An exposed β-strand edge beside a helical face and a loop poses a mixed chemical problem: a binder must satisfy backbone hydrogen bonds while fitting side chains to the uneven surface alongside. Here that site belongs to a bacterial ACT domain-containing protein, and the binder is a 65-residue miniprotein. All structures and outcomes are computed predictions, with no experimental support.

Target sequence: MYSPDIAHAKSRRLLTLELLVGPLAICRLPSDAAIPTWASGGPLLAIVRTKGELSITCAEELMPPTLDASRDWRALALRGPFDHGLVGVLLEVAEPLARAKVSIMPIATYDTDYVLVRTMQLPLAVATLRAAGHTVLADAPLPGRTSVTSPL

Starting binder sequence: GKEYFFIAYLDDRGRVIIPVYDERTNQPVKMLAVPGYTPEEWERLKNDPRFLGRLARIVLRALAQ

This is the structural model for those sequences.
Amino acid sequence: MYSPDIAHAKSRRLLTLELLVGPLAICRLPSDAAIPTWASGGPLLAIVRTKGELSITCAEELMPPTLDASRDWRALALRGPFDHGLVGVLLEVAEPLARAKVSIMPIATYDTDYVLVRTMQLPLAVATLRAAGHTVLADAPLPGRTSVTSPL
Amino acid sequence: GKEYFFIAYLDDRGRVIIPVYDERTNQPVKMLAVPGYTPEEWERLKNDPRFLGRLARIVLRALAQ
Repeated sequence: MYSPDIAHAKSRRLLTLELLVGPLAICRLPSDAAIPTWASGGPLLAIVRTKGELSITCAEELMPPTLDASRDWRALALRGPFDHGLVGVLLEVAEPLARAKVSIMPIATYDTDYVLVRTMQLPLAVATLRAAGHTVLADAPLPGRTSVTSPL
Repeated sequence: GKEYFFIAYLDDRGRVIIPVYDERTNQPVKMLAVPGYTPEEWERLKNDPRFLGRLARIVLRALAQ
């Protein structure tokens, strides 16, 4: 493949990302709702209250199945910690994913960022990040893409 | 013809999972699963052109439906 496209160049800062165990779900509750007791445990719990909502991200198995929620997310943790003055850490991940048309939902913590991708796009996300030069730690390493041409 | 690609992987239940993407948009169009593989078999087969060709034929059949 020839690729003069600068968009496929390796990133300037190479990171290590780790795939967290299991699917996550994201729900929206009224801004004045009490934090539910099921919002606990798992590899990641994010609770954000604003004037407009109470947003909860947690392990999908903990979230009531009847609750209206955005499901089938997987989290890639940027291996930190990162100094808070450091510029462009998230960009090194978000930019190649955006170019690959992979939707993300970032979650920032004191130490690092987590990048959530839809389960169906996880293989593409991992392949994209590795092609950009990042290390992605996952239990089952993914091979490269295989092209298929459908008859007209 | 229309162009697609897939990135196959083995899940923890011994299934080769085959997400299929539209080459132009990178959006997923189908997800297939083929059971009956061990991690050792997968490591041997995952870069084998004959095996990948077999997966490609499975994908083509699924896309024709």

In the starting model, the binder's first strand pairs with the target strand from Thr146 to Ser150, while its third strand and the following loop meet the helix bearing Met120, Pro123 and Leu124. Throughout, residues numbered 65 or below belong to the binder, and all higher numbers to the target.

The first variant is Y4N+E23D. Tyr4, in the first strand, pairs its backbone with target Val148 and rests against Ser150, while loop residue Glu23 forms a salt bridge with Arg145. Following these replacements, the complex shows impaired predicted binding, and no reliable arrangement emerges. Asparagine favors strands less than tyrosine, and aspartate has a shorter reach than glutamate; either could be responsible.

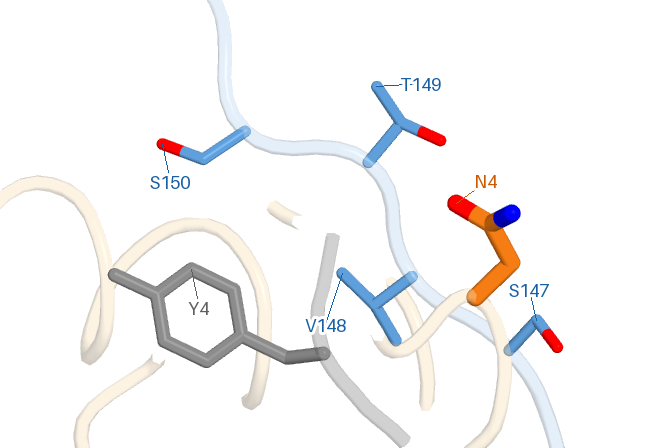
Y4N, overlaid on the earlier pose, near Ser147, Val148, Thr149 and Ser150, with the old side chain gray, the new one orange and target residues blue. In every panel, a dashed line is a polar contact in that particular model; the description keeps to bonds found in a majority of the models.

Y4F+L10I alters the same tyrosine along with Leu10, a second-strand residue that grazes target Ala140. In the model, this pair tends to leave binding alone. Phe4 keeps the backbone pairing and the Ser150 contact, while Ile10 makes no persistent contact. The starting design remains the current lead.

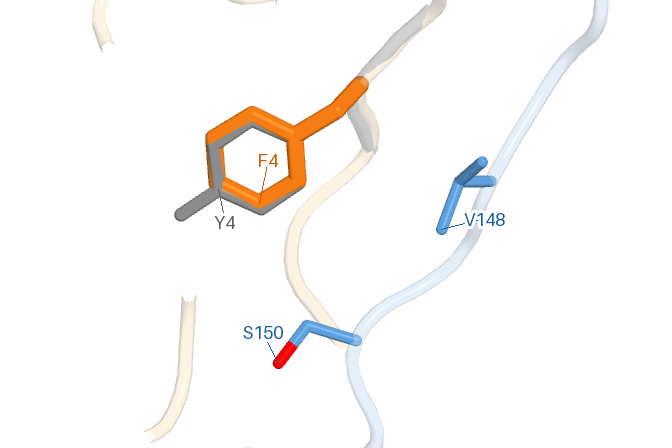
Y4F beside target Val148 and Ser150.

Y4F alone removes just the hydroxyl from the ring lying against Ser150. From what the model says, it likely has no effect on binding, and it is not retained. The contacts with Val148 and Ser150 persist, suggesting that the hydroxyl is dispensable.

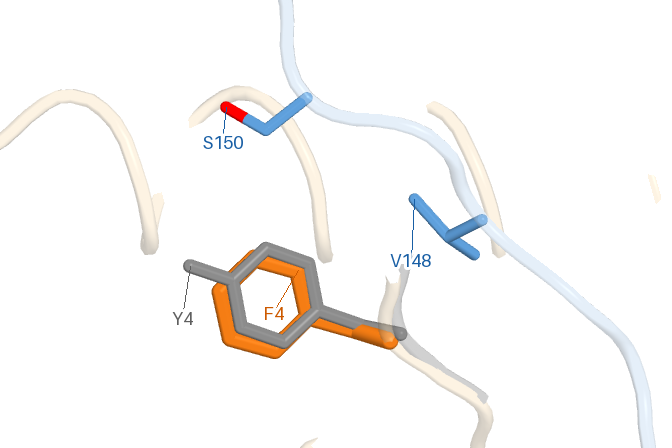
The single replacement Y4F with target Val148 and Ser150.

Y21L changes a third-strand tyrosine that hydrogen-bonds to the backbone of target Met120 and leans on Leu124. Predicted affinity increases greatly, and this variant becomes the current lead. Leu21 gives up the hydrogen bond but keeps Leu124. Elsewhere, Pro19 gains Met120, and Ile7 trades Leu124 for Pro143. A smaller aliphatic side chain probably lets the binder settle better against the helix, outweighing the lost polar contact.

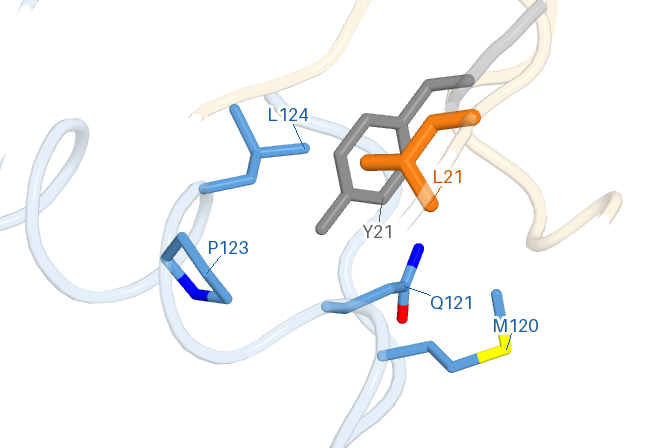
Y21L among target Met120, Gln121, Pro123 and Leu124.

Leu52, in the binder's second helix, only brushes target Thr146. L52Y, when placed in the current lead, shifts predicted binding very unfavorably, leaving the complex without a dependable model. So marginal a contact does not explain the loss, though the larger ring may crowd the binder's fold or the adjacent strand pairing.

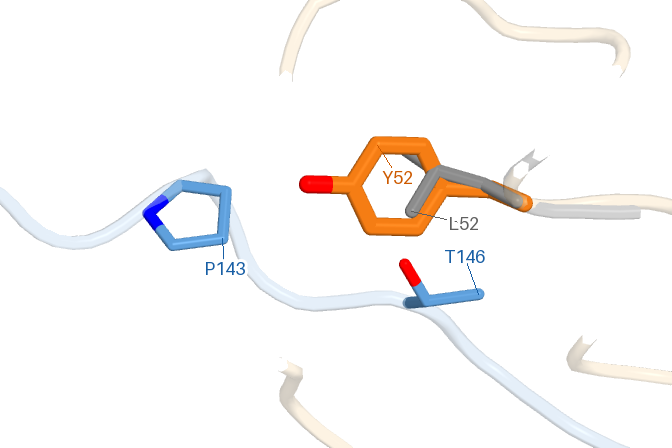
L52Y, overlaid on the earlier pose, near target Pro143 and Thr146.

G1L+L21Y replaces the terminal glycine, which skims target residues Thr149 to Leu152, and restores tyrosine where Leu21 meets Leu124. Following these replacements, modelled binding is impaired, and the current lead stands. Leu1 lies against Thr149 and Pro151, and Tyr21 recovers its hydrogen bond to Met120, but the Pro19–Met120 and Ile7–Pro143 contacts disappear. This reversal of the earlier gains points to Tyr21 as the likely cause.

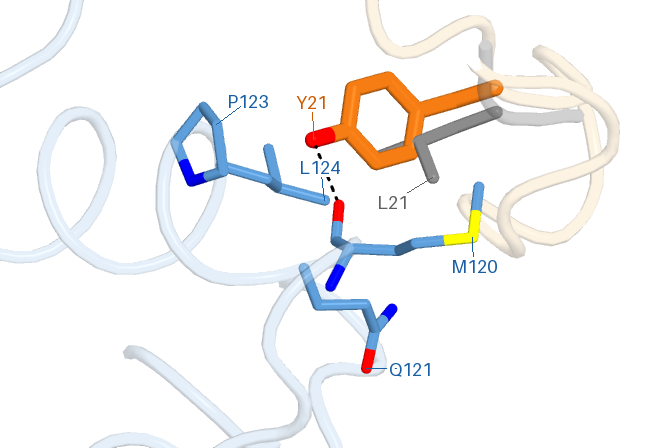
L21Y with target Met120, Gln121, Pro123 and Leu124.

Consider G1L by itself, at that same loosely contacting terminus. It tends to improve predicted binding and joins Y21L in the current lead. Leucine supplies a side chain where glycine has none, covering target Thr149 and Pro151 and plausibly extending the nonpolar contact along the strand. The result also supports blaming Tyr21 in the preceding pair.

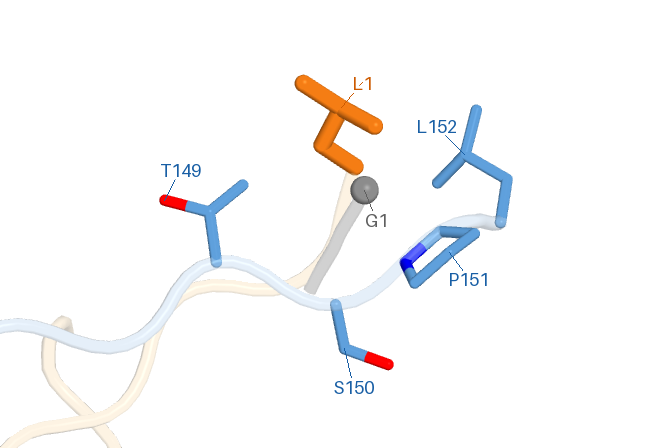
G1L beside target Thr149, Ser150, Pro151 and Leu152.

P28V replaces a loop proline seated against target Met120 and Gln121. According to the model, it likely diminishes binding severely. Val28 makes only glancing contact with Leu124, Pro19 loses Met120 and Pro123, and Ile7 loses Leu142. Proline's constrained backbone may hold the loop in a shape that seats this whole face of the binder.

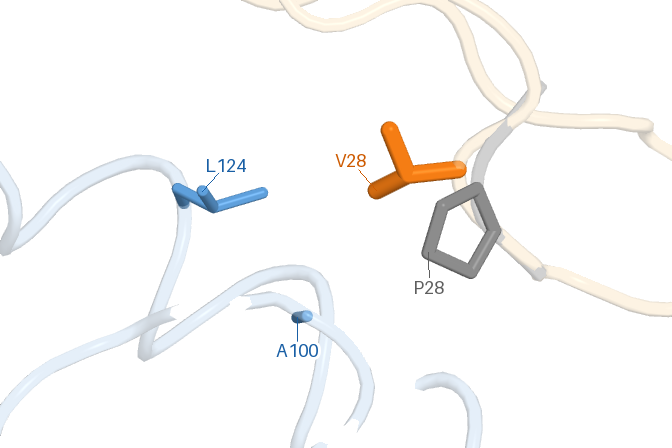
P28V near target Ala100 and Leu124, with the old binder overlaid on the new pose.

P19W acts on the third strand, where Pro19 contacts target Met120 and Pro123. Computed affinity falls far below that of the current lead. Trp19 retains only Met120. Tyr9 leaves Pro123 for Thr119 and a hydrogen bond to Asp72, while Phe5 loses Leu124. The indole seems too bulky for this spot, displacing the binder into an arrangement whose new contacts do not compensate.

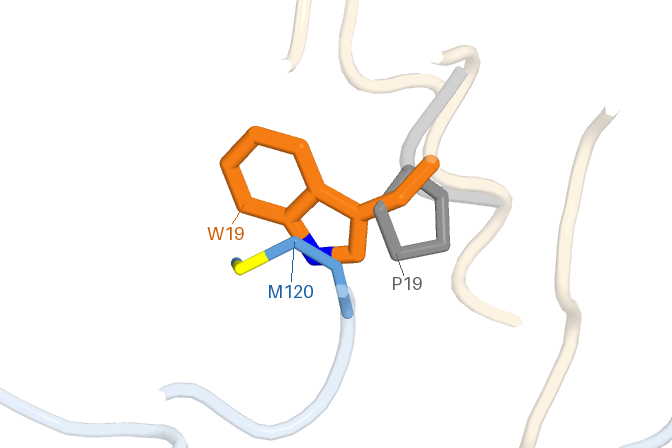
P19W at target Met120, with the old binder overlaid on the new pose.

The neighboring Val20 has only fleeting contact with target Met120. V20L, introduced into the current lead, is predicted to weaken binding sharply, and no trustworthy pose is found. The contacts offer little explanation; a β-branched residue may be needed to support the binder's own sheet.

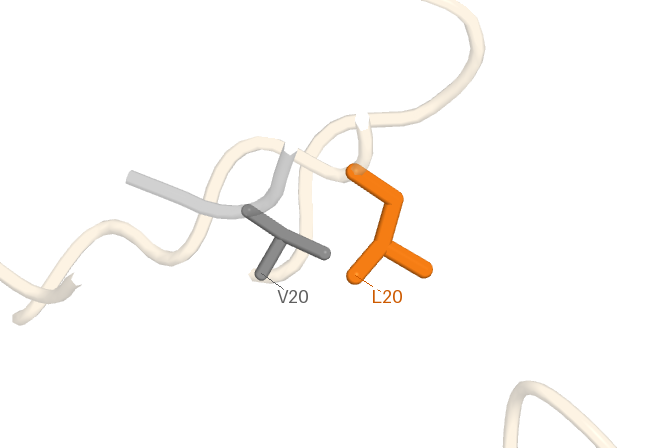
V20L, with no target residue close enough to be drawn.

P39R+K46Y modifies the binder's first helix. Pro39 has no lasting target contact, while Lys46 hydrogen-bonds to the backbone of Pro141 and touches Pro143. Following these replacements, the complex shows improved predicted binding, and both enter the current lead. Arg39 hydrogen-bonds to the Asp139 backbone and contacts Ala140, and Tyr46 spreads across Pro141, Leu142 and Pro143. Trp42 and Glu43 also reach Pro141, the former with a hydrogen bond to its backbone. Aromatic rings stack well on prolines, which may help, but the credit cannot be divided between the replacements.

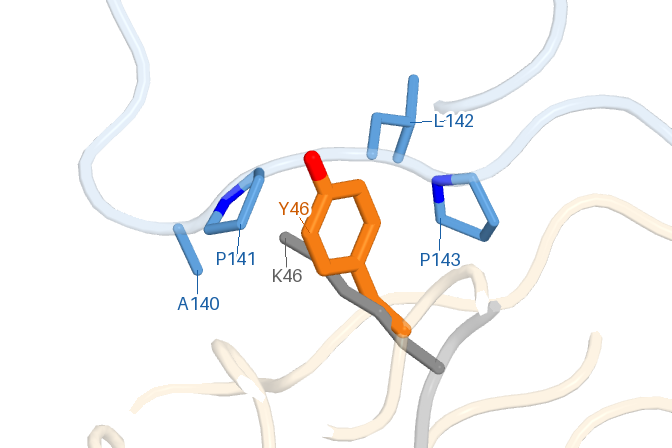
K46Y against target Ala140, Pro141, Leu142 and Pro143.

Consider F6I, in the first strand, where Phe6 pairs its backbone with target Thr146 and lays its ring over Thr146 and Val148. This replacement tends to worsen modelled binding drastically, with no well-defined complex remaining. Isoleucine is hydrophobic and suits strands, so the loss probably reflects a need for the ring's breadth and shape.

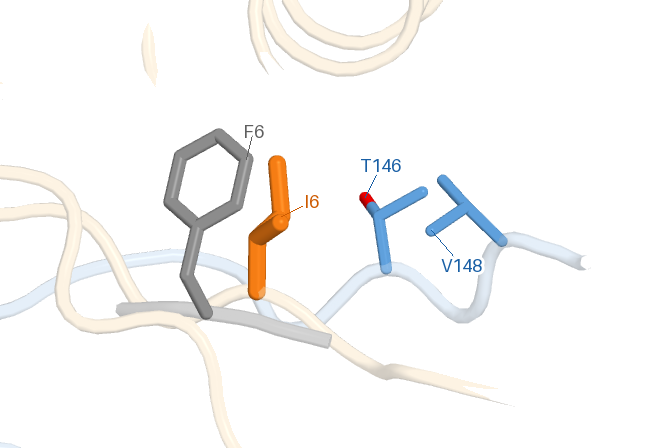
F6I beside target Thr146 and Val148.

F5R replaces the adjacent phenylalanine, which sits against target Leu124 and Arg145. From what the model says, it likely diminishes binding greatly, and the binder's placement becomes uncertain. Arginine would bring positive charge next to Arg145 and remove an aromatic surface from Leu124, both plausible penalties.

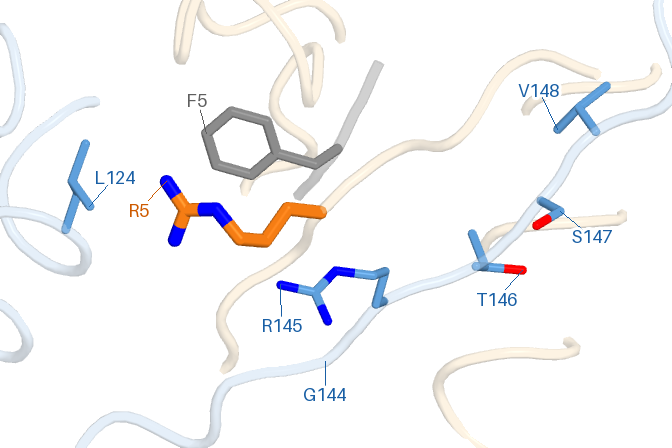
F5R among target Leu124, Gly144, Arg145, Thr146, Ser147 and Val148.

A8M+V29E changes two residues at the margin of the interface: Ala8, in a loop, lightly meets target Leu142 and Pro143, and Val29, in the fourth strand, grazes Met120. Predicted affinity drops steeply relative to the current lead, and the model yields no credible pose. Methionine may overfill a tight space, or glutamate may unsettle a nonpolar strand position; the pair does not distinguish these possibilities.

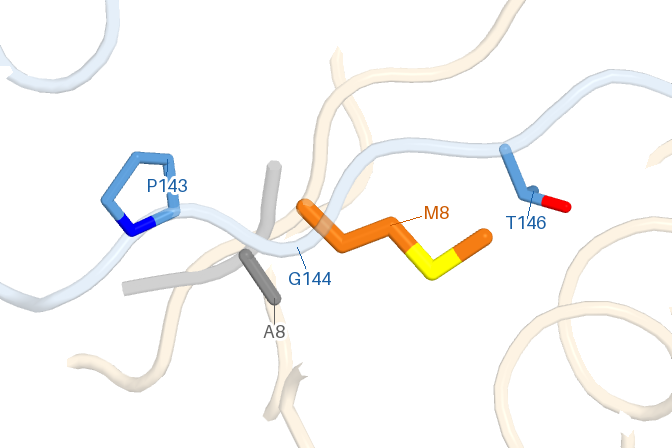
A8M near target Pro143, Gly144 and Thr146.

Y46R replaces the ring covering target Pro141, Leu142 and Pro143. Placed in the current lead, it shifts predicted binding unfavorably. Arg46 scarcely reaches Leu142, Arg39 loses its hydrogen bond to Asp139, and Trp42 lets go of Pro141. Tyr46 thus appears to anchor its helix on this loop better than a flexible cation does, and it is kept.

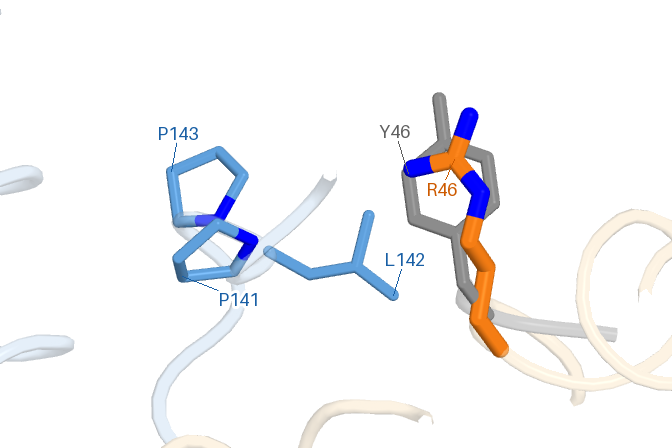
Y46R with target Pro141, Leu142 and Pro143.

F5L+Q27R alters Phe5, lodged against target Leu124 and Arg145, and loop residue Gln27, which hydrogen-bonds to the backbone of Lys101. Following these replacements, modelled binding is heavily impaired. Leu5 no longer holds Leu124 and only skims Arg145 to Ser147, Arg27 finds no stable partner, and Val59 loses Val148. Removal of the ring is a likely cause, consistent with F5R, although arginine near Lys101 could contribute.

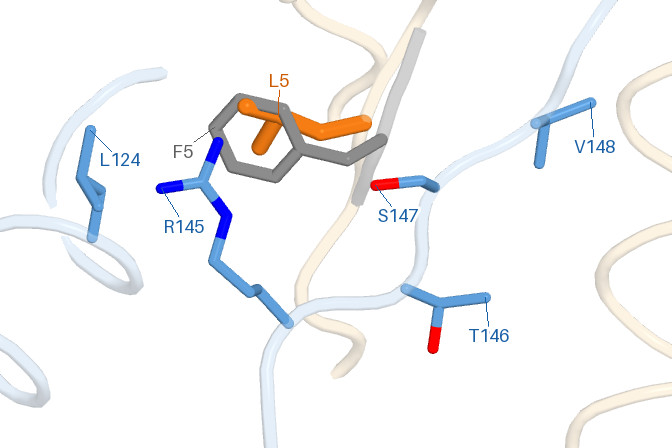
F5L among target Leu124, Arg145, Thr146, Ser147 and Val148.

Consider Q27E, which puts a carboxylate in place of the amide bonded to the Lys101 backbone. It tends to leave predicted binding alone and is not adopted. Glu27 has no consistent target contact, so that hydrogen bond seems expendable. This strengthens the suspicion of Leu5 in the preceding pair without clearing Arg27.

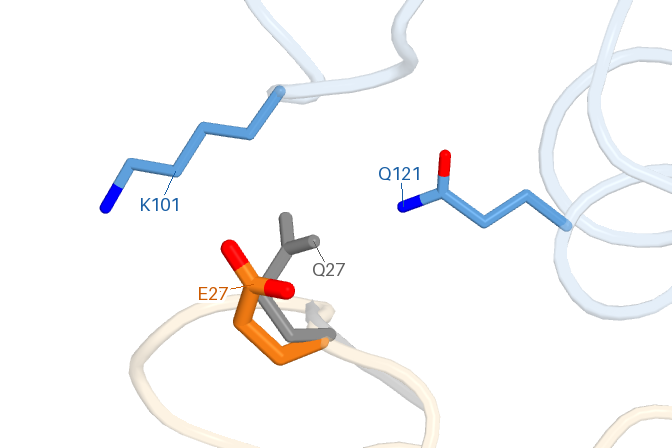
Q27E near target Lys101 and Gln121.

The best design overall carries G1L+Y21L+P39R+K46Y. Its predicted binding is far better than that of the starting design, and its interface is modelled with confidence.

Final binder sequence: LKEYFFIAYLDDRGRVIIPVLDERTNQPVKMLAVPGYTREEWERLYNDPRFLGRLARIVLRALAQ

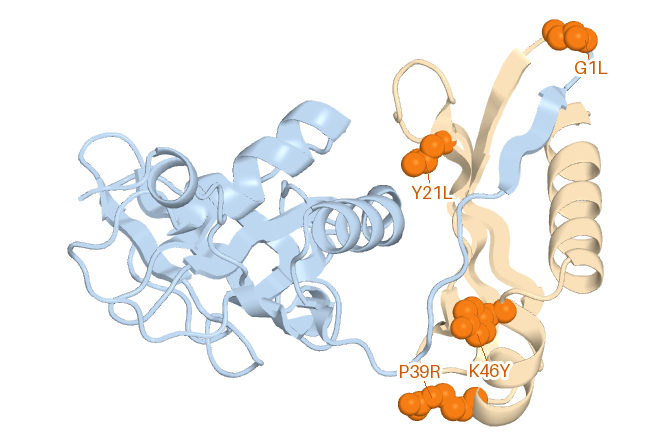
The whole final complex, with the target pale blue, the binder pale orange and side chains that differ from the start as orange spheres.

For this target, the predictions favor a binder strand paired through positions 2, 4 and 6 with Ser150, Val148 and Thr146. Phenylalanine is preferred at position 5, against Leu124 and Arg145, and at position 6, over Thr146 and Val148. Position 4 accepts tyrosine or phenylalanine, and leucine at position 1 adds coverage of Thr149 and Pro151. Against the target helix, they favor compact nonpolar residues: Pro19, Pro28 and Leu21, even at the cost of a hydrogen bond. The target loop from Asp139 to Pro143 is best served by Tyr46, with Trp42 and Arg39 alongside, though the arginine's own contribution is untested.

The predictions disfavor large rings at positions 19 and 21, arginine at 5 or 46, and giving up Phe6 or Pro28. They also warn against enlarging Val20 or Leu52, which have little target contact yet appear sensitive to replacement. A side-chain hydrogen bond, as at positions 21 and 27, is not by itself a reason to keep a residue.